# Fitting a minibinder to a peptidase C26 domain

The surface this binder covered was mostly hydrophobic: an exposed beta strand with helices on either side and charged residues around the rim. It belonged to a peptidase C26 domain protein from Streptococcus, and the sequence used may represent just one domain of that protein.

Target sequence: MRQNKPILAICRGVQLVNVAFGGTLNQEIEGHWQGLPFGTSHSIETVDGSVVSKLFGKESQVNSVHRQSIKDLAPNFRVTAVDPRDQTVEAIESIDEHRIIGLQWHPEFLVNEEDGNLELFEYLLNEL

Starting minibinder, 88 residues: GDDDRTRLLFILDSAFILLVRRGDRIRIFSAPVDDPKSVERVMRIIKAFLEDDDEAIEALLSDVGESGEAAAVIRLLIELLRRADRRR

Modelled complex:
Amino acid sequence: MRQNKPILAICRGVQLVNVAFGGTLNQEIEGHWQGLPFGTSHSIETVDGSVVSKLFGKESQVNSVHRQSIKDLAPNFRVTAVDPRDQTVEAIESIDEHRIIGLQWHPEFLVNEEDGNLELFEYLLNEL
Amino acid sequence: GDDDRTRLLFILDSAFILLVRRGDRIRIFSAPVDDPKSVERVMRIIKAFLEDDDEAIEALLSDVGESGEAAAVIRLLIELLRRADRRR
């Protein structure tokens, strides 16, 4: 029943996807703006069994350049990573037949950091 | 037949990027996301993408010009597609 049509939403993209499916946002948060997206500024803790956990392990370092965050998650998603400092949602994935993955950080600027960011893009492309 | 329905959609800060595989070729399309209608456009592109509605996809991509904001992601995707092509 699953279709081979993955969707990856990044940073503001994951916020827009959440709202599009009926969720809400925290409008002004602190501690998630490092300036330029190069290098990392905080950790994430991932949920076992998620795509993010398979690619990034239980814990990883990510960048952060956002002032909003997911508040109420739309019902067709589950949280798959958080910032353990303040529980900010950092990754989601759909719980239905769709293949939607959303990341609150910018993996495209971390693909040389020897972690799961490059592997994420390879994973998505190999599903083609 | 044309069973080349494998597609990948990226939703970024201010752009969509769509990859479509047809046979052994992949094409990359992109369009900007304008802020006042961003949620509506995300809903419409996701529905069109999931329903394989090629006409709706083309309409959404042709409503706006191509954005330069997606360039870093597009360059990365091209490089990775080069690597993933494991021909001998």
């Amino acid at each position: 029943m699953r279709q081979n049509k993955p969707i990856l939403a990044i940073c503001r993209g994951v916020q827009l996807v959440n709202v599009a499916f009926g969720g809400t946002l925290n409008q002004e948060i602190e501690g998630h703006w490092q300036g330029l997206p190069f290098g990392t500024s905080h950790s994430i803790e991932t949920v076992d069994g998620s795509v993010v956990s398979k690619l990034f392990g239980k814990e990883s370092q990510v960048n952060s350049v956002h002032r909003q965050s997911i508040k109420d998650l739309a019902p067709n998603f589950r949280v798959t990573a958080v910032d353990p400092r303040d529980q900010t949602v950092e990754a989601i994935e759909s719980i239905d037949e769709h293949r939607i993955i959303g990341l609150q950080w910018h993996p495209e600027f971390l693909v040389n950091e020897e972690d799961g960011n490059l592997e994420l893009f390879e994973y998505l492309l190999n599903e083609l | 037949g044309d069973d080349d329905r494998t597609r990948l959609l990226f939703i970024l800060d201010s752009a969509f990027i769509l990859l479509v595989r047809r046979g052994d070729r992949i094409r990359i399309f992109s369009a900007p996301v304008d802020d006042p209608k961003s949620v509506e456009r995300v809903m419409r592109i996701i529905k069109a993408f999931l329903e394989d509605d090629d006409e709706a996809i083309e309409a959404l991509l042709s409503d706006v010009g191509e954005s330069g904001e997606a360039a870093a992601v597009i360059r990365l995707l091209i490089e990775l597609l080069r690597r993933a092509d494991r021909r001998r």

In the starting model, the binder's first strand paired with the target through backbone hydrogen bonds to Pro6, Leu8 and Ile10. On one side, the binder's first helix covered target residues including Leu16, Val17, Ala20 and Phe21. On the other, its third helix lay against the target's Leu118, Phe121 and Leu125.

Every structure and binding outcome here was predicted, with no experimental measurement behind it. Each variant was built on the current lead, meaning the best design up to that point.

## The paired strand and its flanks

The first variant combined Leu9Phe, Phe49Ile and Leu81Met, and the predicted verdict was an equivalent binder. On the paired strand, Phe9 still touched the target's Ile7 and bonded to its Leu8, but lost the backbone bond to its Pro6. In the first helix, Ile49 gave up phenylalanine's contacts with the target's Lys5, Pro6 and Ile7, while Met81 in the third helix stayed against the target's Leu125. The set was tolerated but not kept.

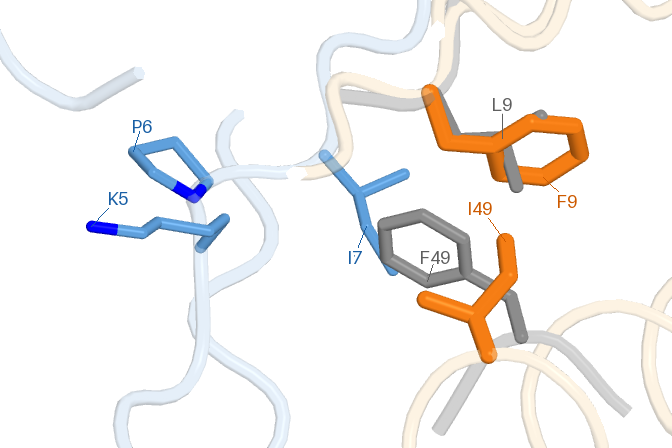
Leu9Phe and Phe49Ile beside the target's Lys5, Pro6 and Ile7, with old side chains in gray, new ones in orange and target residues in blue. Here and below, any dashes link polar atoms that lie close in one sampled model; the text counts only contacts that most of the models share.

The computed effect of Leu8Ile on binding was neutral. This strand residue kept its contacts with the target's Pro6 and Leu124 and also reached Leu125 and Leu128. Both isomers apparently suited this oily patch, and touching more residues did not displace the starting design.

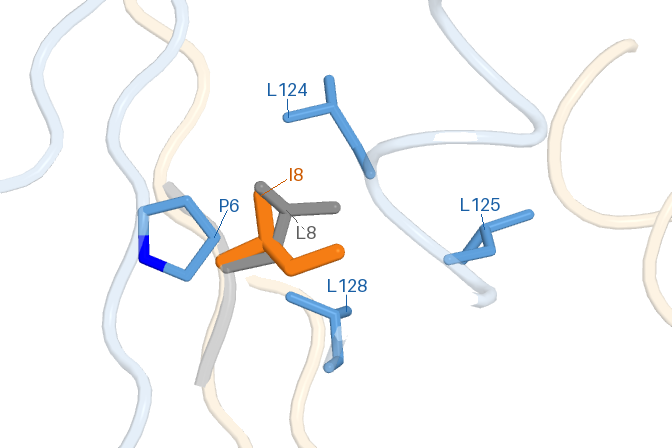
Leu8Ile among the target's Pro6, Leu124, Leu125 and Leu128.

The Ala84His variant was predicted to associate about as readily as the current lead. Alanine, late in the third helix, had no stable contact with the target, and histidine only grazed the target's Asn126. The position was probably too peripheral for this replacement to matter.

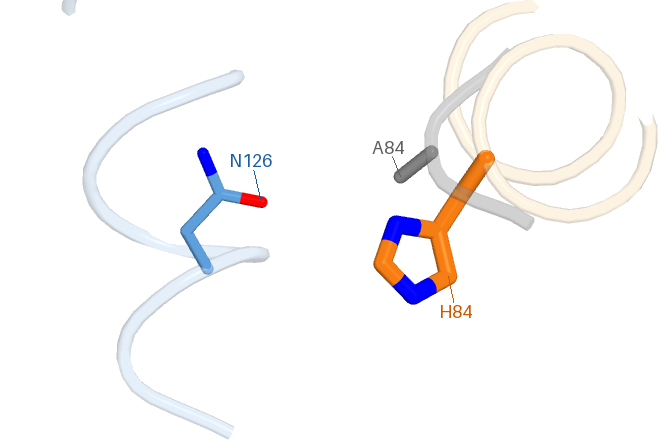
Ala84His near the target's Asn126.

## The ends of the helices

With Leu50Trp built in, the target was expected to find the binder an essentially unchanged partner. At the end of the first helix, leucine had rested on the target's His98. The larger indole also reached the target's Ile7, Phe21 and Ile100, and the backbone bond to its Lys5 survived. The binder's Ile46 lost contact with the target's Val17, which may have offset the extra packing. The current lead stayed as it was.

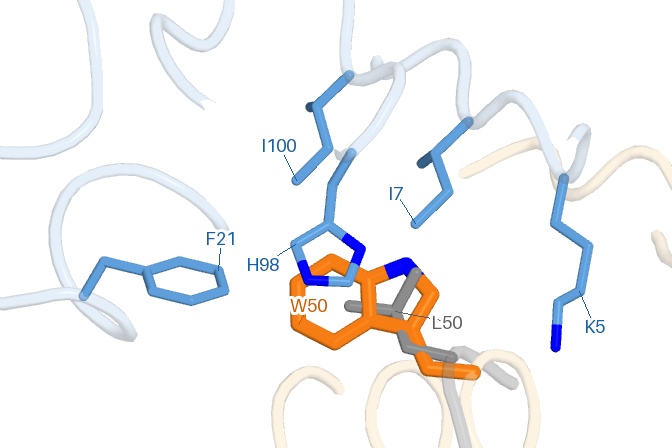
Leu50Trp with the target's Lys5, Ile7, Phe21, His98 and Ile100.

The outcome of Gly68Pro was a predicted gain in binding. Neither residue held a steady contact with the target, and the only addition was between the binder's Leu8 and the target's Leu128, so contacts explained little. Glycine is flexible, whereas proline restricts the backbone and often suits the first turn of a helix, so the replacement may have steadied the start of the third helix. This variant became the current lead.

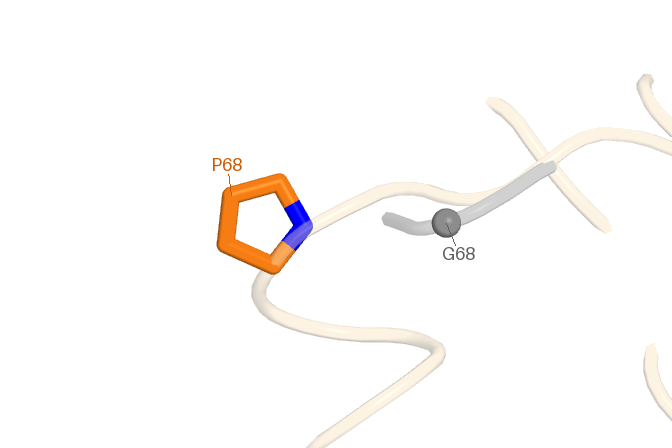
Gly68Pro, with the old binder laid onto the new pose and no target residue close enough to draw.

## Across the hydrophobic face

For Arg7Lys, Ile11Leu and Asp52Glu together, the modelled verdict was an equivalent binder. On the strand, Lys7 sat near the like charge of the target's Lys5, which arginine had only brushed. Leu11 preserved the backbone pairing but no longer reached the target's Gly13 and Val17. In the loop after the first helix, Glu52 maintained aspartate's salt bridge to the target's Lys5. None was carried forward.

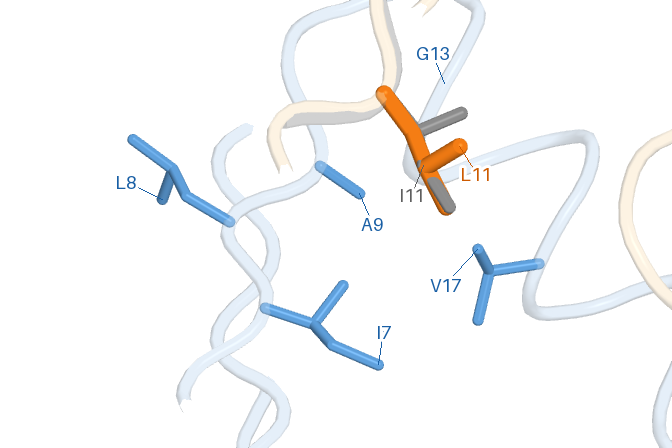
Ile11Leu with the target's Ile7, Leu8, Ala9, Gly13 and Val17.

Phe49Val had a neutral effect on predicted binding. The phenyl ring had lain across the target's Lys5, Pro6 and Ile7, and the shorter valine made no lasting contact. Elsewhere, the binder's Asp13 gained a hydrogen bond to the target's His106. Like the earlier isoleucine at position 49, this suggested that the ring was dispensable, although the current lead retained it.

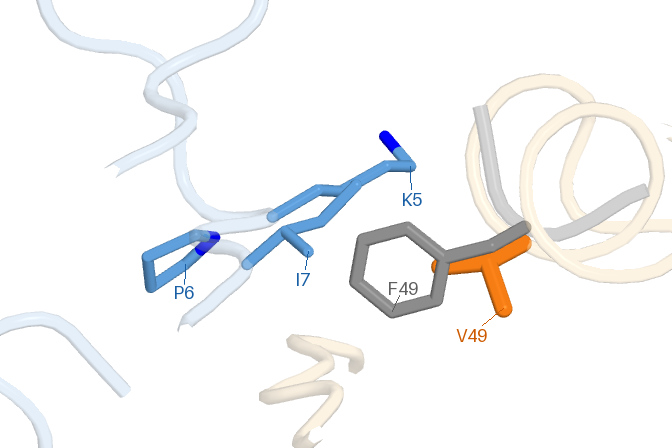
Phe49Val beside the target's Lys5, Pro6 and Ile7.

The Leu80Val variant was computed to bind about as readily as the current lead and was set aside. From the third helix, valine still met the target's Phe121, Glu122 and Leu125 but fell short of Leu118. A smaller hydrophobic side chain seemed to cover enough of this patch.

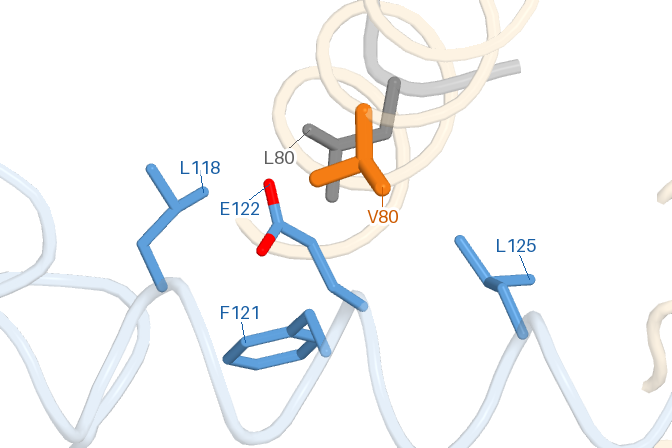
Leu80Val against the target's Leu118, Phe121, Glu122 and Leu125.

## The binder's sheet

Introducing Ile26Val was predicted to give the target a looser partner. Isoleucine, on the third strand, had only skimmed the target's Leu128, and valine had no steady contact. So faint a contact hardly explained the loss. Removing a methyl group may instead have loosened the binder's own packing, and Ile26 stayed.

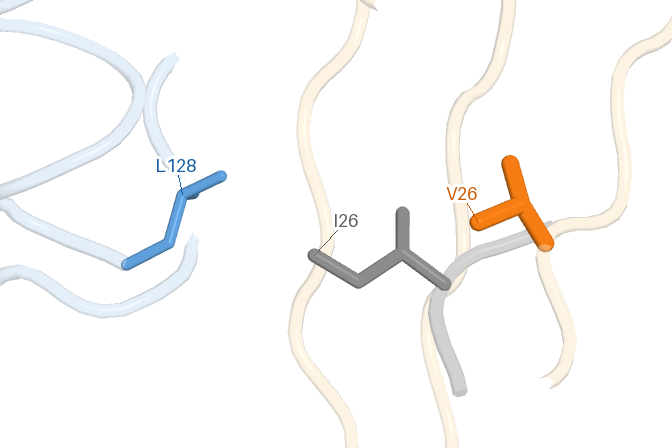
Ile26Val near the target's Leu128.

The outcome of Arg5Met, Leu9Asn and Phe10Met together was a large loss of predicted binding. The variant could not be placed reliably on the target, so its contacts were unknown. In the current lead, the loop residue Arg5 had no steady partner, but Leu9 paired with the target strand and touched its Ile7, while Phe10 lay against the target's Leu8, Phe121 and Leu124. A polar asparagine, poorly suited to strands, and the loss of an aromatic ring plausibly disrupted this central segment. No single replacement could be blamed, and all were dropped.

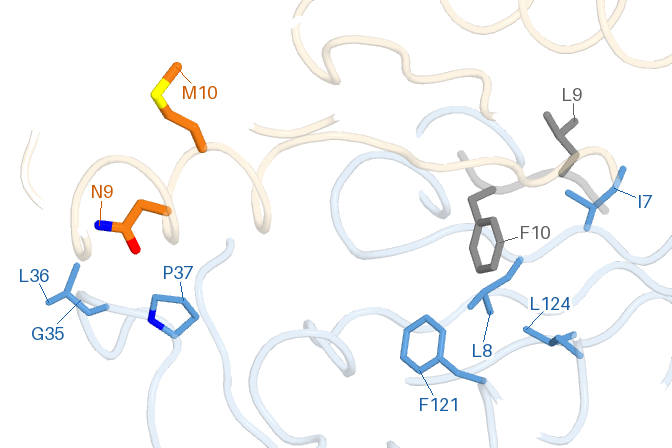
Phe10Met and Leu9Asn laid onto the earlier design's pose, with target residues including Ile7, Leu8, Phe121 and Leu124.

## The patch around the target's His98

For Leu50Ser, the predicted verdict was an equivalent binder. Serine kept the backbone bond to the target's Lys5 and exchanged leucine's packing against the target's His98 for a hydrogen bond to it. One modest interaction apparently stood in for another, and the current lead was unchanged.

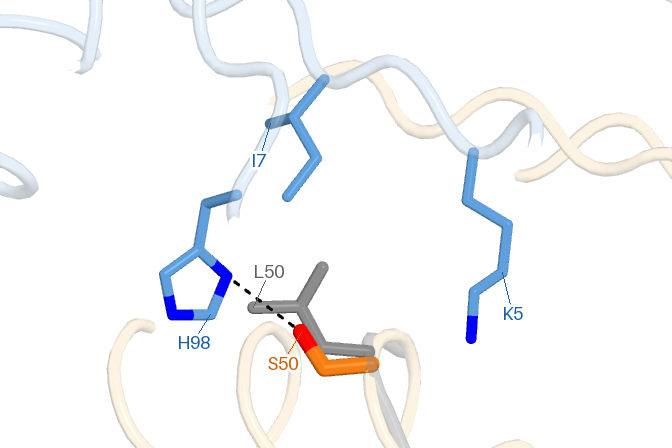
Leu50Ser with the target's Lys5, Ile7 and His98.

Leu50Trp was then tried on the design carrying Pro68, and its effect on computed binding was positive. Tryptophan again spread beyond the target's His98 to Ile7, Phe21 and Ile100, this time without the backbone bond to Lys5. A broad ring suits such a hydrophobic patch, yet the same packing had brought no benefit earlier. Its value may have depended on Pro68, though the contacts did not show how. Trp50 joined the current lead.

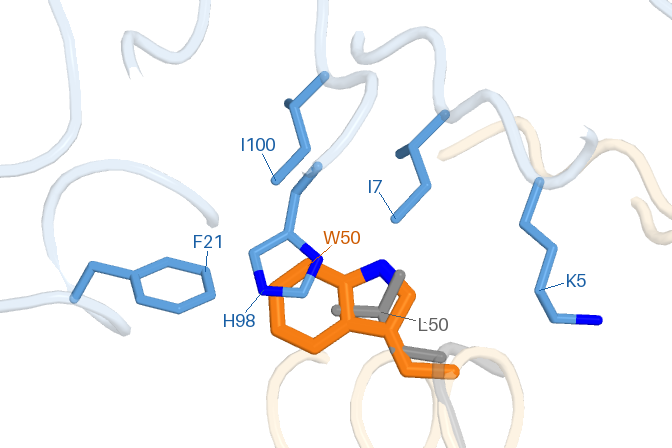
Leu50Trp amid the target's Lys5, Ile7, Phe21, His98 and Ile100.

A variant with Leu19Val, Ile46Met and Trp50Tyr was predicted to associate less readily than the current lead. Position 19, on the second strand, remained marginal to the interface. Met46 kept isoleucine's contacts with the target's Ile7 and Phe21 and added Ile100. Tyr50 held on to the target's Ile7 and His98 and engaged Lys5, but lost Phe21 and Ile100. The smaller, more polar ring may have covered the patch less well, although its effect was not isolated. The set was discarded.

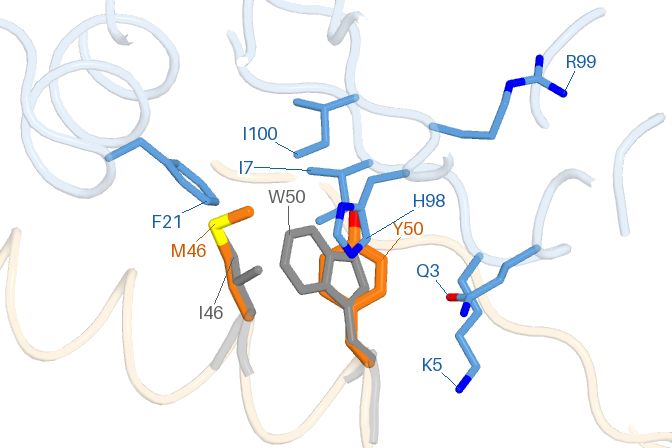
Trp50Tyr and Ile46Met with target residues including Lys5, Ile7, Phe21, His98 and Ile100.

## Around the polar rim

With Glu69Ser engineered in, the binder was expected to be a looser partner. Glutamate, early in the third helix, had no steady target contact, whereas serine hydrogen-bonded to the target's Glu108 and touched Phe109. Across the interface, the binder's Ser38 lost its hydrogen bond to the target's Arg12. The new contacts may have come with a less favorable seating of the binder, and serine was not kept.

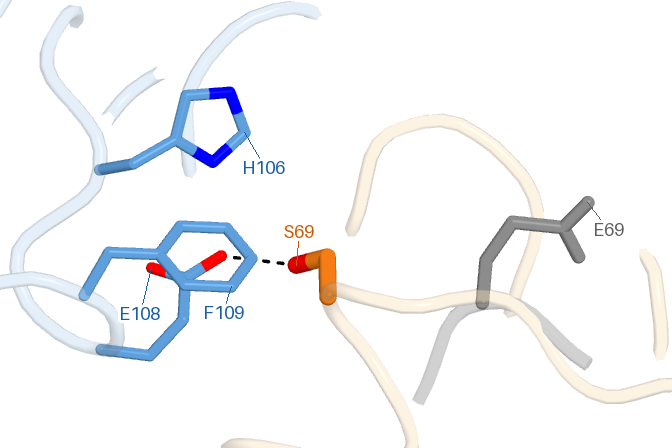
Glu69Ser near the target's His106, Glu108 and Phe109, with the old binder laid onto the new pose.

The outcome of Asp34Glu was a gain in modelled binding. This loop residue had no stable contact with the target before or after, though the binder's Ile11 picked up the target's Val17. That contact had also appeared in variants that fared worse, so it was a poor explanation. A longer side chain of the same charge may simply have suited the loop. Glu34 was carried forward.

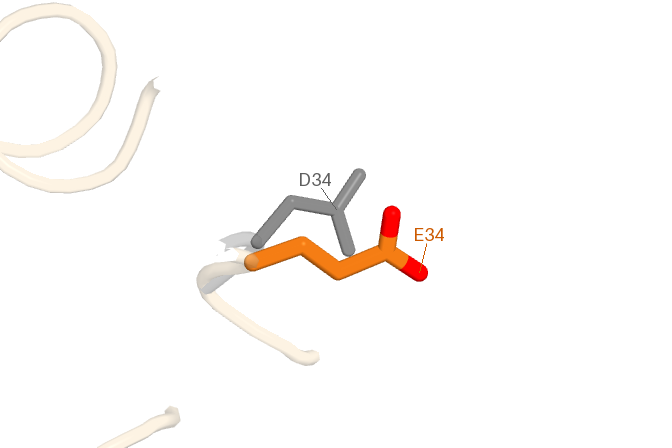
Asp34Glu, with no target residue close enough to draw.

Glu69Ser was tried on this new lead, and the predicted verdict was a severely impaired binder. Serine again engaged the target's Glu108 and Phe109 where glutamate had held no steady contact. As before, the binder's Ala72 came against the target's Glu108, and this time the binder's Leu8 lost the target's Leu128. These shifts did not account for so large a drop. Glu69 remained.

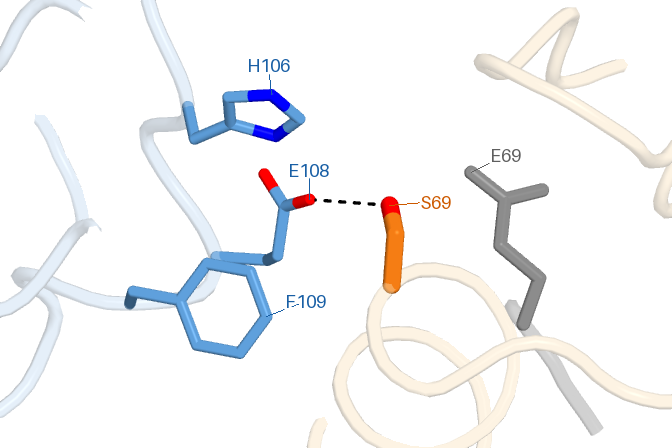
Glu69Ser and the target's His106, Glu108 and Phe109, with the old binder superimposed on the new pose.

The combined effect of Asp4Ala, Val33Leu and Met43Arg on predicted binding was positive. Positions 4 and 33 lay in loops and made no lasting target contact in either form. In the first helix, Arg43 preserved methionine's packing against the target's Ala20 and added a hydrogen bond to that residue's backbone. Arginine can do both because it has a long aliphatic stem and a tip that donates hydrogen bonds, a good match for exposed carbonyls near the end of a helix. That was a plausible source of the gain, but the loop replacements could have contributed. All three entered the current lead.

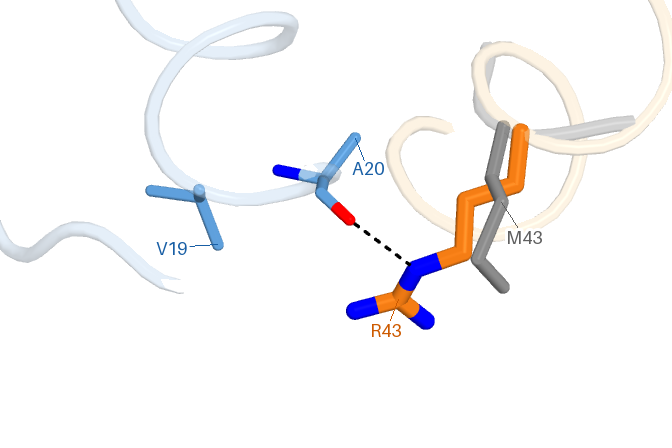
Met43Arg beside the target's Val19 and Ala20.

The Thr6Ser variant was modelled as binding about as readily as the current lead. At the start of the first strand, both residues touched the target's Leu128, so threonine's extra methyl group appeared to matter little. Thr6 was retained.

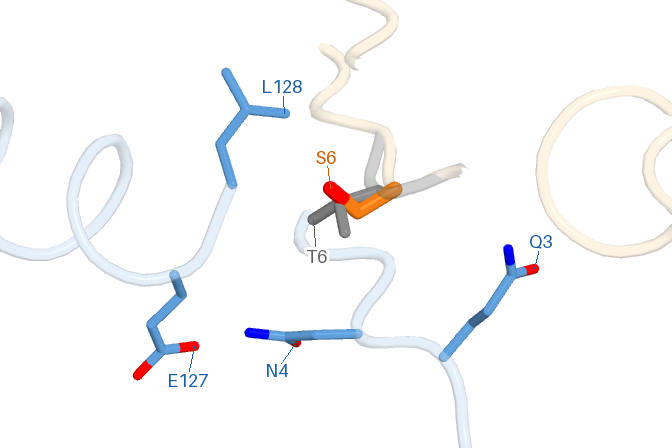
Thr6Ser with the target's Gln3, Asn4, Glu127 and Leu128.

Placed in the design carrying Arg43, Glu69Ser was predicted to make a far looser partner. Here glutamate had touched and hydrogen-bonded to the target's His106, despite the nearby negative charge of Glu108. Serine traded this for the target's Glu108 and Phe109, and the binder's Ala72 again met that glutamate. Losing the histidine bond could not explain the earlier drops, when the current lead lacked it too. An unfavorable shift or destabilization of the third helix would fit all three cases, but remained an inference.

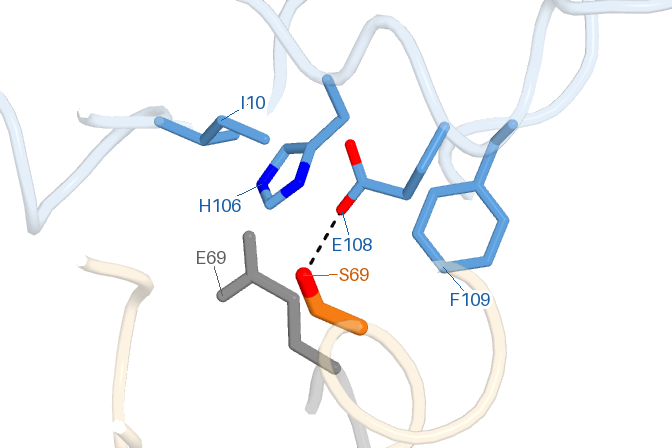
Glu69Ser with the target's His106, Glu108 and Phe109.

## The interface as a whole

The best design carried Asp4Ala, Val33Leu, Asp34Glu, Met43Arg, Leu50Trp and Gly68Pro. Its predicted binding was far better than that of the starting design, and its interface was modelled with confidence.

Final sequence: GDDARTRLLFILDSAFILLVRRGDRIRIFSAPLEDPKSVERVRRIIKAFWEDDDEAIEALLSDVGESPEAAAVIRLLIELLRRADRRR

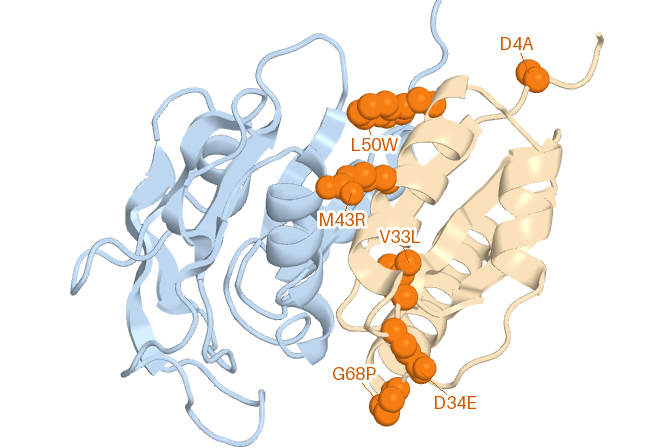
The whole final complex, with the target in pale blue, the binder in pale orange and side chains that differ from the start as orange spheres.

The predictions favored a binder built around a hydrophobic strand, with Leu9 and Ile11 supplying backbone pairing and Phe10 reaching the target's Phe121. Nonpolar helix faces flanked it: the binder's Val39, Val42 and Ile46 on one side, and Leu76, Leu77, Leu80 and Leu81 on the other. Alternative hydrophobic residues were tolerated at binder positions 8, 49 and 80, and within combinations at 9, 11 and 81.

At the edges, the favored design placed tryptophan at position 50 over the target's Phe21 and Ile100, a benefit seen only with Pro68 present, and arginine at 43 against the backbone of the target's Ala20. Acidic binder residues at 35 and 52 met the target's Arg12 and Lys5, respectively. The models also preferred proline at 68 and glutamate at 34, although neither steadily touched the target.

The predictions argued against serine in place of the binder's Glu69, against trimming Ile26 to valine, and against the combinations that put asparagine and methionine in the paired strand or tyrosine at position 50. They favored keeping the strand pairing and its hydrophobic flanks intact, and attending to the residues that support that face as well as those that touch the target.